# Side-chain chemistry at a nanobody interface with a DUF1805 protein

A binder at this site faced a mixed surface, in which nonpolar side chains on a strand and a neighbouring helix lay among charged groups that are costly to strip of water. The target was a DUF1805 domain-containing protein from the Terrabacteria group, possibly one domain of the full protein, and the binder was a 123-residue nanobody.

Target sequence: MKDIIVKGVKYEGIEIELPKTTLLIIKGKKGFIMCGALNVDVYNTPNMLERNVICASVRGVRTFDDMLNANIYDLSNGMKALGAYKGMRVDEALVYIS

Starting nanobody: QVQLVESGGGLAQAGGSLRLSCAASGRTDSRLRFAWFRQPPGKEREFVAAGGGSDGLTYYADSVKGRFTISRDNAKNTVYLQMNSLKPEDTAVYYCAAVGLFYSTEPDLYKYWGQGTQVTVSS

This is the structural model for those sequences.
């Protein structure tokens, strides 16, 4: 587990090496931001809505710094309900997963 | 591109002080976050301190807390590590590192690295 500290709040950086790809996740207490491998639409299906998952995806990132500089590509309804939106900067959206 | 150059290392007596400098040049901005790491003889690189960003936040390894202070002079684009009450266990090569938007105790998360400066503390 790798610590990522932004504005005094600790997040967990998770890097998973897979064959021919690497998964990047920034995890907070309430939710997470993931690289482009995440299909956020799964969490917005009727079967999953009651879980109220707070998550978003970003594209084109190779490092956690890239992720923080990136803009939300897609997000769950749970995260939208908190005030996040497509195109929002990830470094500003971290408040919703802390 | 950002280049980091450490200086100020050398020989000190136990109980003494040293001040390390890390001069940042190239395409720098106020959003860079800095850290000091050190590599003791025969050991892996370990976290020492993080700070120097505009947010004013600092973090220290337990082994140096109260003795070391990280600071930044924005006019000179220089980050400092003031090392007081030095111990032989502080003997190591000290490295400055930087990344854009966060701090971490994990060296592999930092994007830019200096060449290192040797600190030797004799008893």
């Amino acid at each position: 587990m790798k610590d990522i500290i932004v504005k005094g709040v600790k997040y967990e950086g998770i890097e998973i090496e897979l064959p021919k790809t690497t998964l990047l996740i920034i995890k907070g207490k309430k939710g997470f931001i993931m690289c482009g491998a995440l299909n956020v639409d799964v969490y917005n299906t009727p079967n999953m809505l009651e879980r109220n998952v707070i998550c978003a995806s970003v594209r084109g990132v190779r490092t956690f710094d890239d992720m923080l500089n990136a803009n939300i590509y897609d997000l769950s309804n749970g995260m939208k309900a908190l005030g996040a939106y497509k195109g929002m900067r990830v470094d500003e959206a971290l408040v919703y997963i802390s | 591109q950002v280049q980091l150059v450490e200086s100020g290392g050398g020989l000190a007596q136990a109980g003494g002080s040293l001040r390390l400098s890390c001069a940042a040049s190239g395409r720098t901005d106020s959003r860079l976050r800095f850290a000091w790491f050190r590599q003791p003889p025969g050991k892996e690189r370990e976290f020492v301190a993080a700070g120097g960003g505009s947010d004013g936040l600092t973090y220290y390894a337990d082994s140096v807390k109260g003795r070391f202070t990280i600071s930044r002079d924005n006019a000179k684009n220089t980050v400092y590590l003031q090392m007081n009450s030095l111990k032989p266990e502080d003997t190591a090569v000290y490295y400055c590192a930087a990344v854009g938007l966060f701090y971490s105790t994990e060296p592999d998360l930092y994007k830019y690295w200096g060449q290192g400066t040797q600190v030797t503390v004799s008893s």

All structures and outcomes described here were computed, not measured. Residues are numbered sequentially along each chain rather than by an antibody scheme, and belong to the binder unless assigned to the target.

## CDR3 and CDR2 along the target's helix and strand

The first trial, V99L, lengthened a CDR3 valine that rested against target D65. Predicted recognition of the target was poorer than with the starting design. The leucine only grazed D65, although K111 gained a salt bridge to it, suggesting that the longer side chain fitted this space less well.

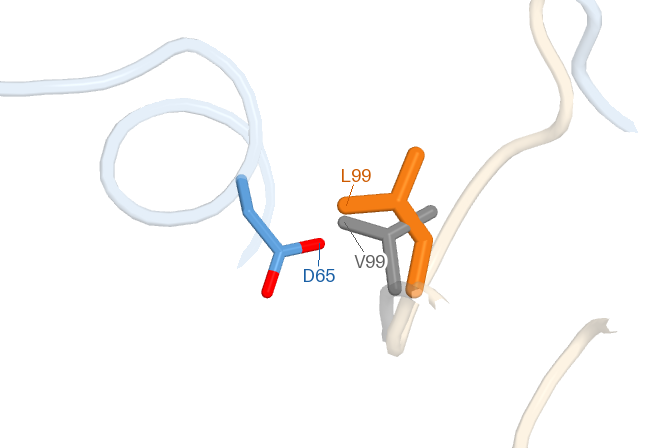
V99L beside target D65, with the old side chain in gray, the new one in orange and target residues in blue. Throughout, dashed lines are the polar contacts of just the one model drawn; a bond that most other predictions lack is treated as absent in the text.

T105Y replaced a threonine that lay against target D3 and hydrogen-bonded to it through both backbone and side chain. With this mutation, the modelled complex was less stable. Tyrosine touched target D3 and I5 but made neither bond, and S104 also lost a bond to D3. Added surface probably could not replace this small polar network.

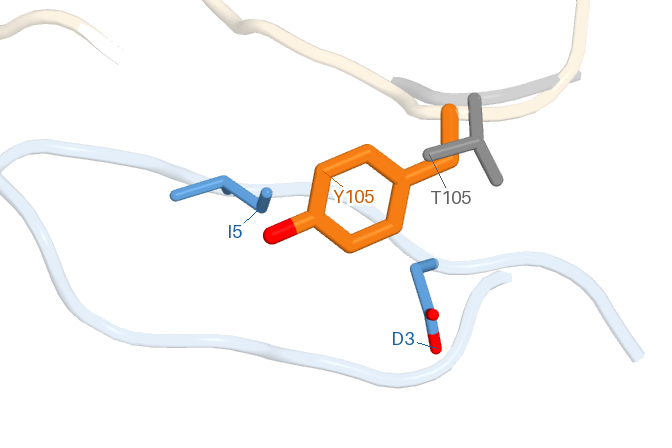
T105Y with target D3 and I5.

L109Q put an amide in place of a leucine that contacted target K2 and F64. Predicted binding was far weaker than in the best design so far. Glutamine reached the same residues, so the contacts alone did not explain the loss, though a polar group may have been costly beside the phenyl ring.

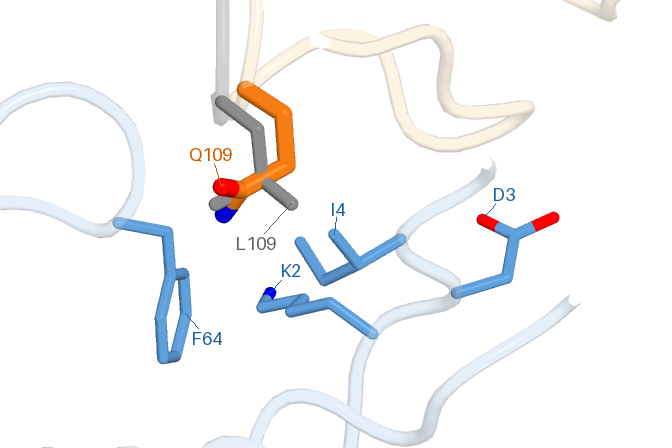
L109Q with target K2, D3, I4 and F64.

The next trial combined Y59M, at a CDR2 tyrosine touching target I5, with S104H, at a serine hydrogen-bonded to the backbone and side chain of target D3. Computed recognition was far poorer. The binder could not be placed reliably on the target. Histidine may have crowded the serine's niche, but the two mutations were not tested separately.

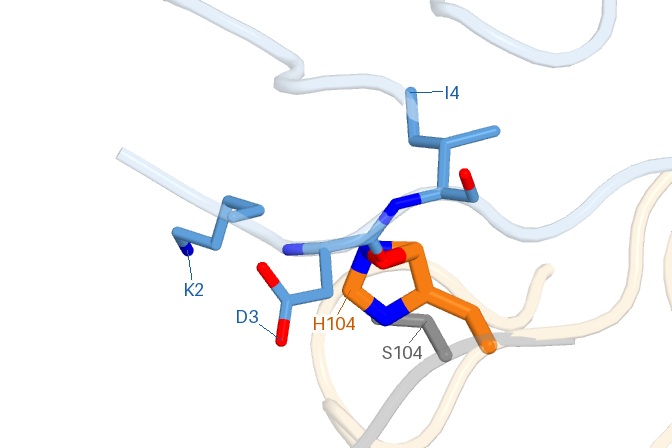
S104H with target K2, D3 and I4.

V99P changed the valine beside target D65 to proline. The complex was predicted to be far less stable, and no dependable binding arrangement emerged. Proline restricts the backbone and lacks an amide hydrogen, so it may have distorted CDR3. The starting design remained the best so far.

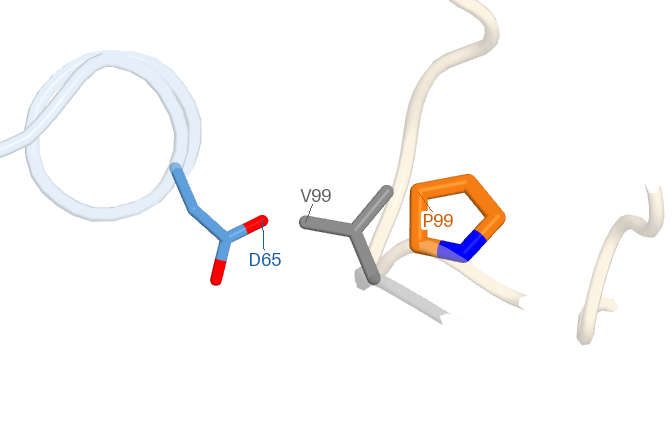
V99P beside target D65.

## CDR1 and the middle of CDR3

D29S removed a charge from a CDR1 position that had no persistent contact with the target. Modelled binding was stronger, and the mutation was carried forward. Serine made no lasting contact either, but the G100 backbone gained a hydrogen bond to target D65, and R31 no longer lay near the similarly charged target R89. The benefit was presumably indirect.

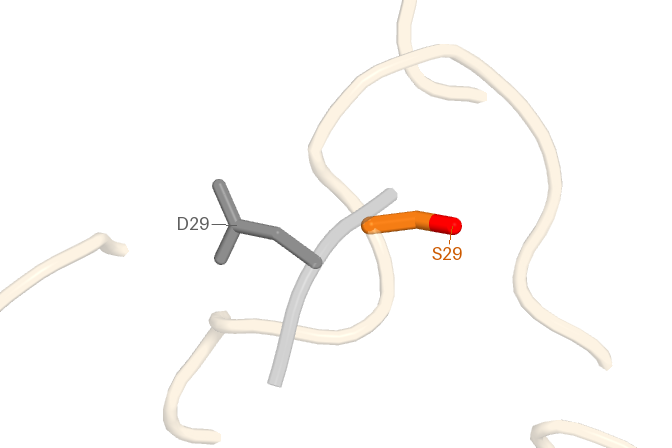
D29S, with the earlier binder superimposed on the new pose and no target residue near enough to draw.

L101G removed a side chain that lay against target L68 and N69, at a position whose backbone bonded to target D65. Predicted recognition was essentially intact, but the mutation was not kept. Glycine lost that bond and only brushed target V6 and L68. Meanwhile R31, though again near target R89, gained a salt bridge to target D65 and contact with N69, which may have compensated.

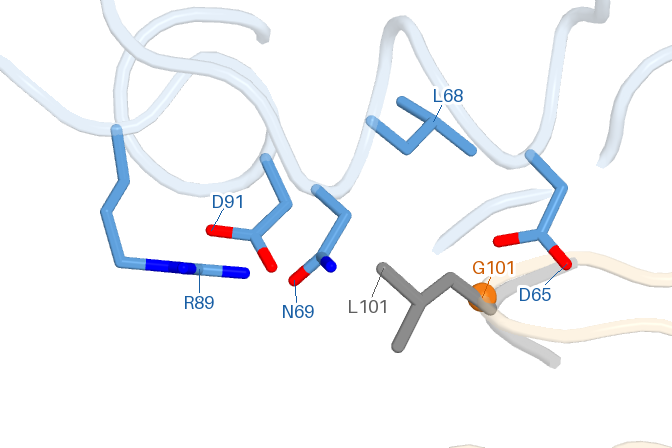
L101G with target D65, L68, N69, R89 and D91.

Y103R altered a residue whose backbone was hydrogen-bonded to that of target I5. With arginine, the computed complex was far less stable. The backbone bond survived, leaving the loss unexplained by the contacts. One possibility is that the aromatic ring supported the shape of the loop.

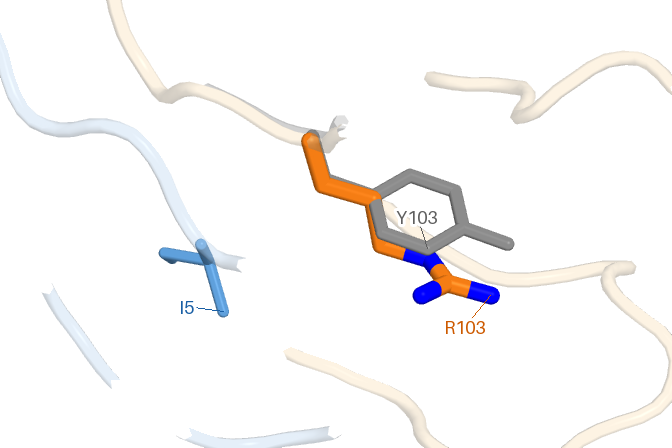
Y103R beside target I5.

## The two ends of the target's N-terminal strand

L57Y and E106Q were introduced together. In CDR2, L57 had touched target K7, while E106 had rested on target K2, close to the like charge of target D3. Predicted binding was stronger than in the best design so far, and both mutations were retained. Y57 contacted target K7 and G8 and hydrogen-bonded to the K7 backbone. Q106 stayed against target K2 and bonded to the backbone of target M1. Either the new bonds or relief of charge repulsion could have helped, and neither mutation could be credited alone.

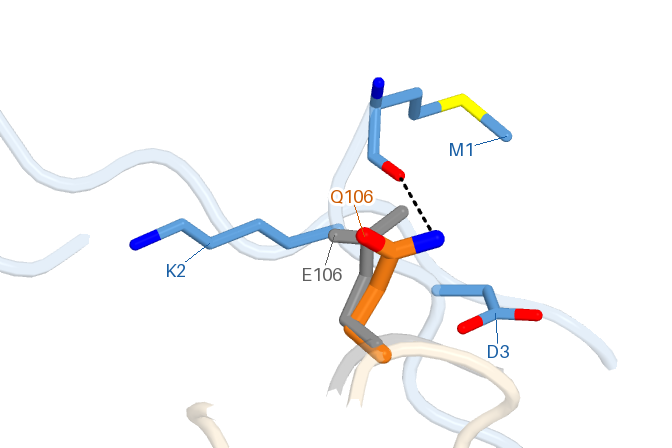
E106Q with target M1, K2 and D3.

D108E lengthened the acidic side chain that formed a salt bridge with target K2. Modelled recognition was about the same, and aspartate was retained. Glutamate scarcely touched the lysine, which suggested that this bridge contributed little.

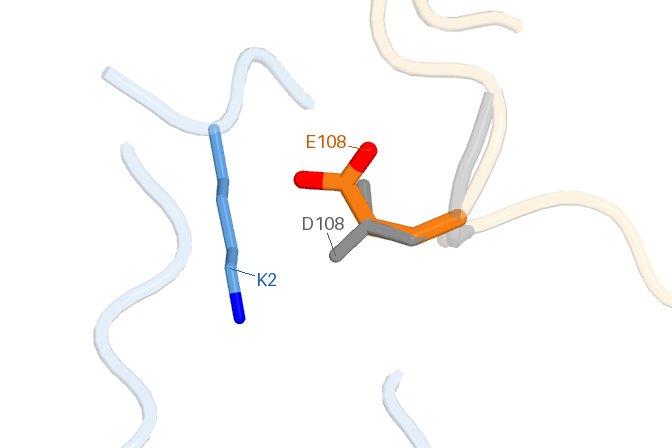
D108E beside target K2.

## CDR3 at the helical face and its margins

L101I moved the branch point of the leucine lying on target L68 and N69. The resulting complex was predicted to be less stable. Isoleucine kept these contacts and the backbone bond to target D65, and also reached target D91. Since glycine had been tolerated, the cost probably came from awkwardly placed bulk, perhaps beside that carboxylate.

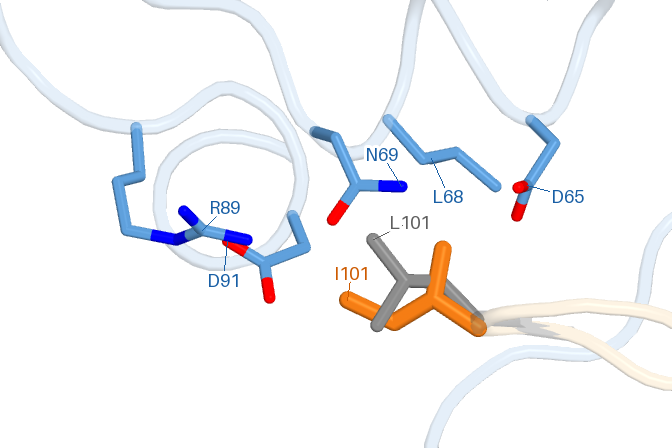
L101I with target D65, L68, N69, R89 and D91.

F102I replaced the ring that sat among target I4, F64, D65 and L68, spanning strand and helix. Computed binding was far weaker than in the best design so far. Isoleucine held on to target I4 and L68 but lost F64 and D65, apparently filling the site incompletely.

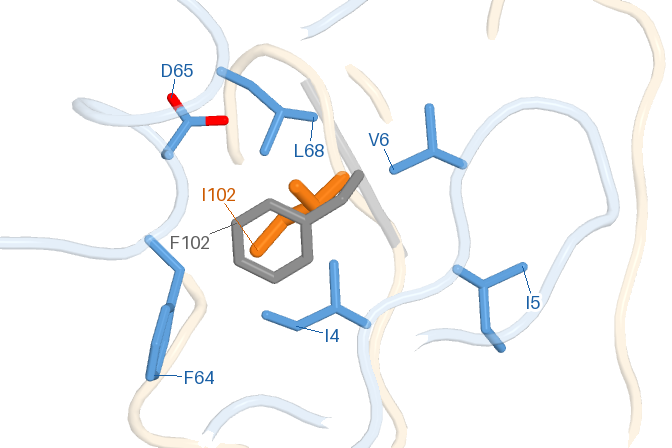
F102I with target I4, F64, D65, L68 and their neighbours.

F102L placed leucine among the same target residues. Predicted recognition was intact, though without a gain, so phenylalanine stayed. Leucine preserved all the ring's partners, while L101, Y103 and L109 gained contacts with target D91, I5 and I4, respectively. Shape and reach therefore seemed to matter more than aromaticity, as leucine branches farther from the backbone than isoleucine.

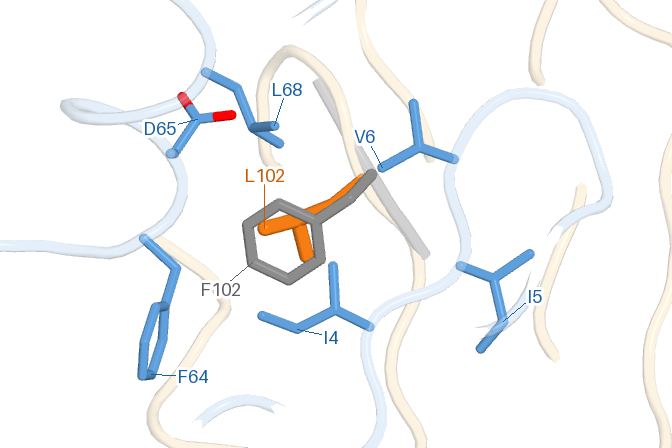
F102L with target I4, F64, D65, L68 and their neighbours.

G100F added a large side chain to a glycine whose backbone bonded to target D65. The modelled complex became more stable, and the mutation was carried forward. Phenylalanine itself only skimmed D65, without that bond, but contacts shifted elsewhere. K111 came against target T63, and Y57 left target K7 for I5, which Y59 no longer touched. R31 again approached target R89. These mixed changes offered no clear explanation, although replacing a flexible glycine may have settled CDR3 into a favorable shape.

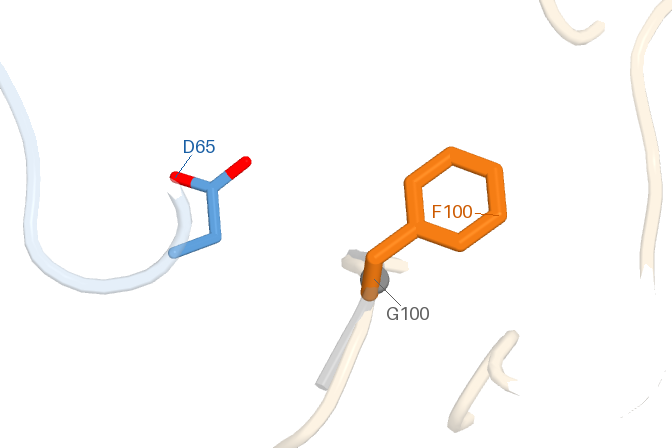
G100F beside target D65.

L101I was then tried alongside F100, where the leucine still lay on target L68 and N69. Predicted binding was weaker than in the best design so far. Isoleucine again reached target D91, and R31 formed a salt bridge there, but K111 lost its contact with target T63 and a salt bridge to target D66. The repeated result suggested that isoleucine's shape suited this position poorly.

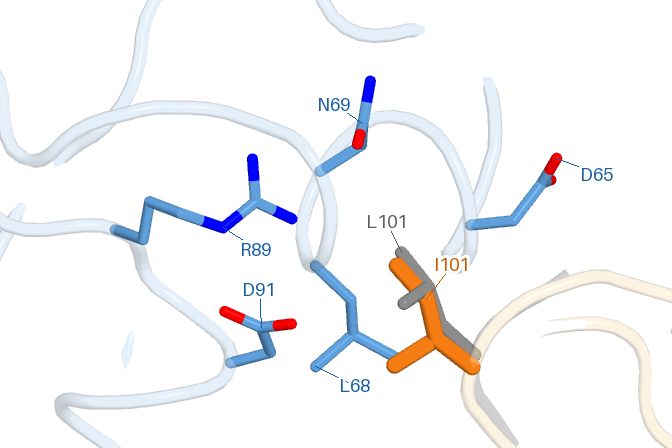
L101I in the F100 background, with target D65, L68, N69, R89 and D91.

L101F and D108H together changed the leucine on target L68 and N69 and the aspartate paired with target K2. Computed recognition was poorer. F101 contacted target D65, L68 and N69, and R31 bridged to target D91. H108 lay against target K2 without a salt bridge and hydrogen-bonded to target E15. Excess bulk at 101 or loss of the negative charge at 108 might have been responsible, but the trial could not distinguish them.

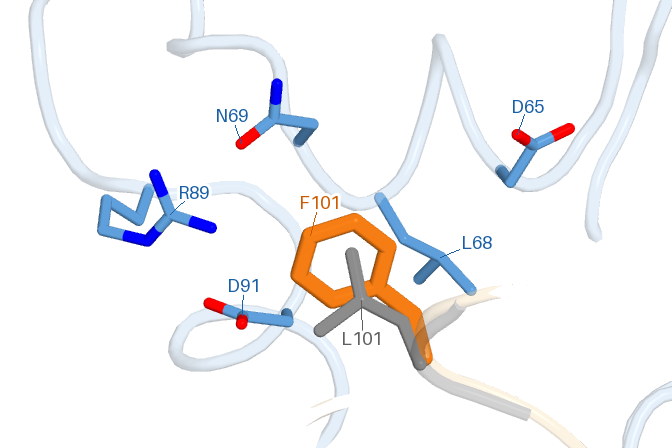
L101F with target D65, L68, N69, R89 and D91.

D108E was also repeated in the F100 background, where aspartate still paired with target K2. The complex was predicted to be about as stable as before, and the mutation was not adopted. Glutamate again made only glancing contact with the lysine, consistent with a dispensable bridge.

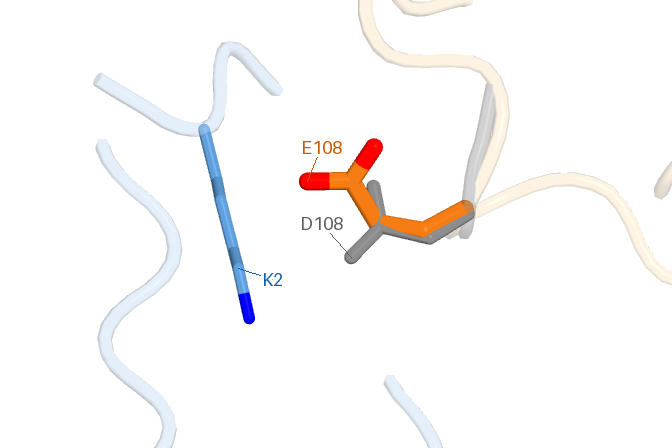
D108E in the F100 background, beside target K2.

## The interface as a whole

The best design overall carried D29S, L57Y, G100F and E106Q. Its interface was modelled with confidence, and its predicted binding was far better than that of the starting nanobody.

Final sequence: QVQLVESGGGLAQAGGSLRLSCAASGRTSSRLRFAWFRQPPGKEREFVAAGGGSDGYTYYADSVKGRFTISRDNAKNTVYLQMNSLKPEDTAVYYCAAVFLFYSTQPDLYKYWGQGTQVTVSS

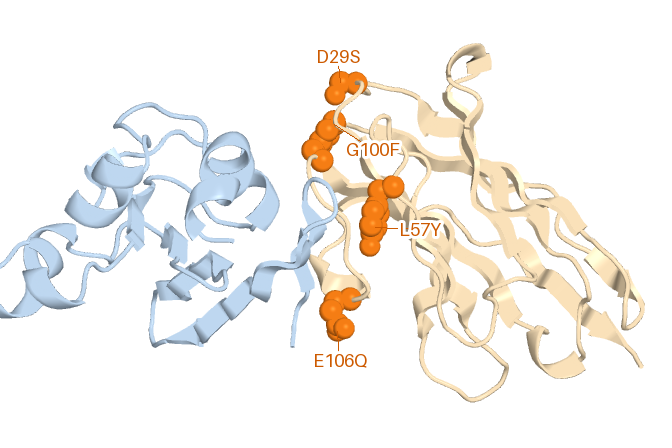
The final complex, with the target in pale blue, the binder in pale orange and side chains that differ from the start as orange spheres.

The predictions favored an interface carried mainly by CDR3. Its nonpolar centre called for phenylalanine or leucine at 102, reaching target I4, F64 and L68, with leucine at 109 beside target F64. Along the strand, they favored tyrosine at 103, paired by its backbone with target I5, and small hydroxyl side chains facing target D3, with clearer evidence for T105 than for S104. Valine at 99 lay against target D65, and K111 offered a positive charge to target D65 and D66.

Around this centre, the models preferred serine at 29, phenylalanine at 100, and the combination of tyrosine at 57 with neutral glutamine at 106, while accepting either acid at 108. They argued against isoleucine at 101 or 102, leucine or proline at 99, arginine at 103, a bulky ring at 105 and a polar amide at 109.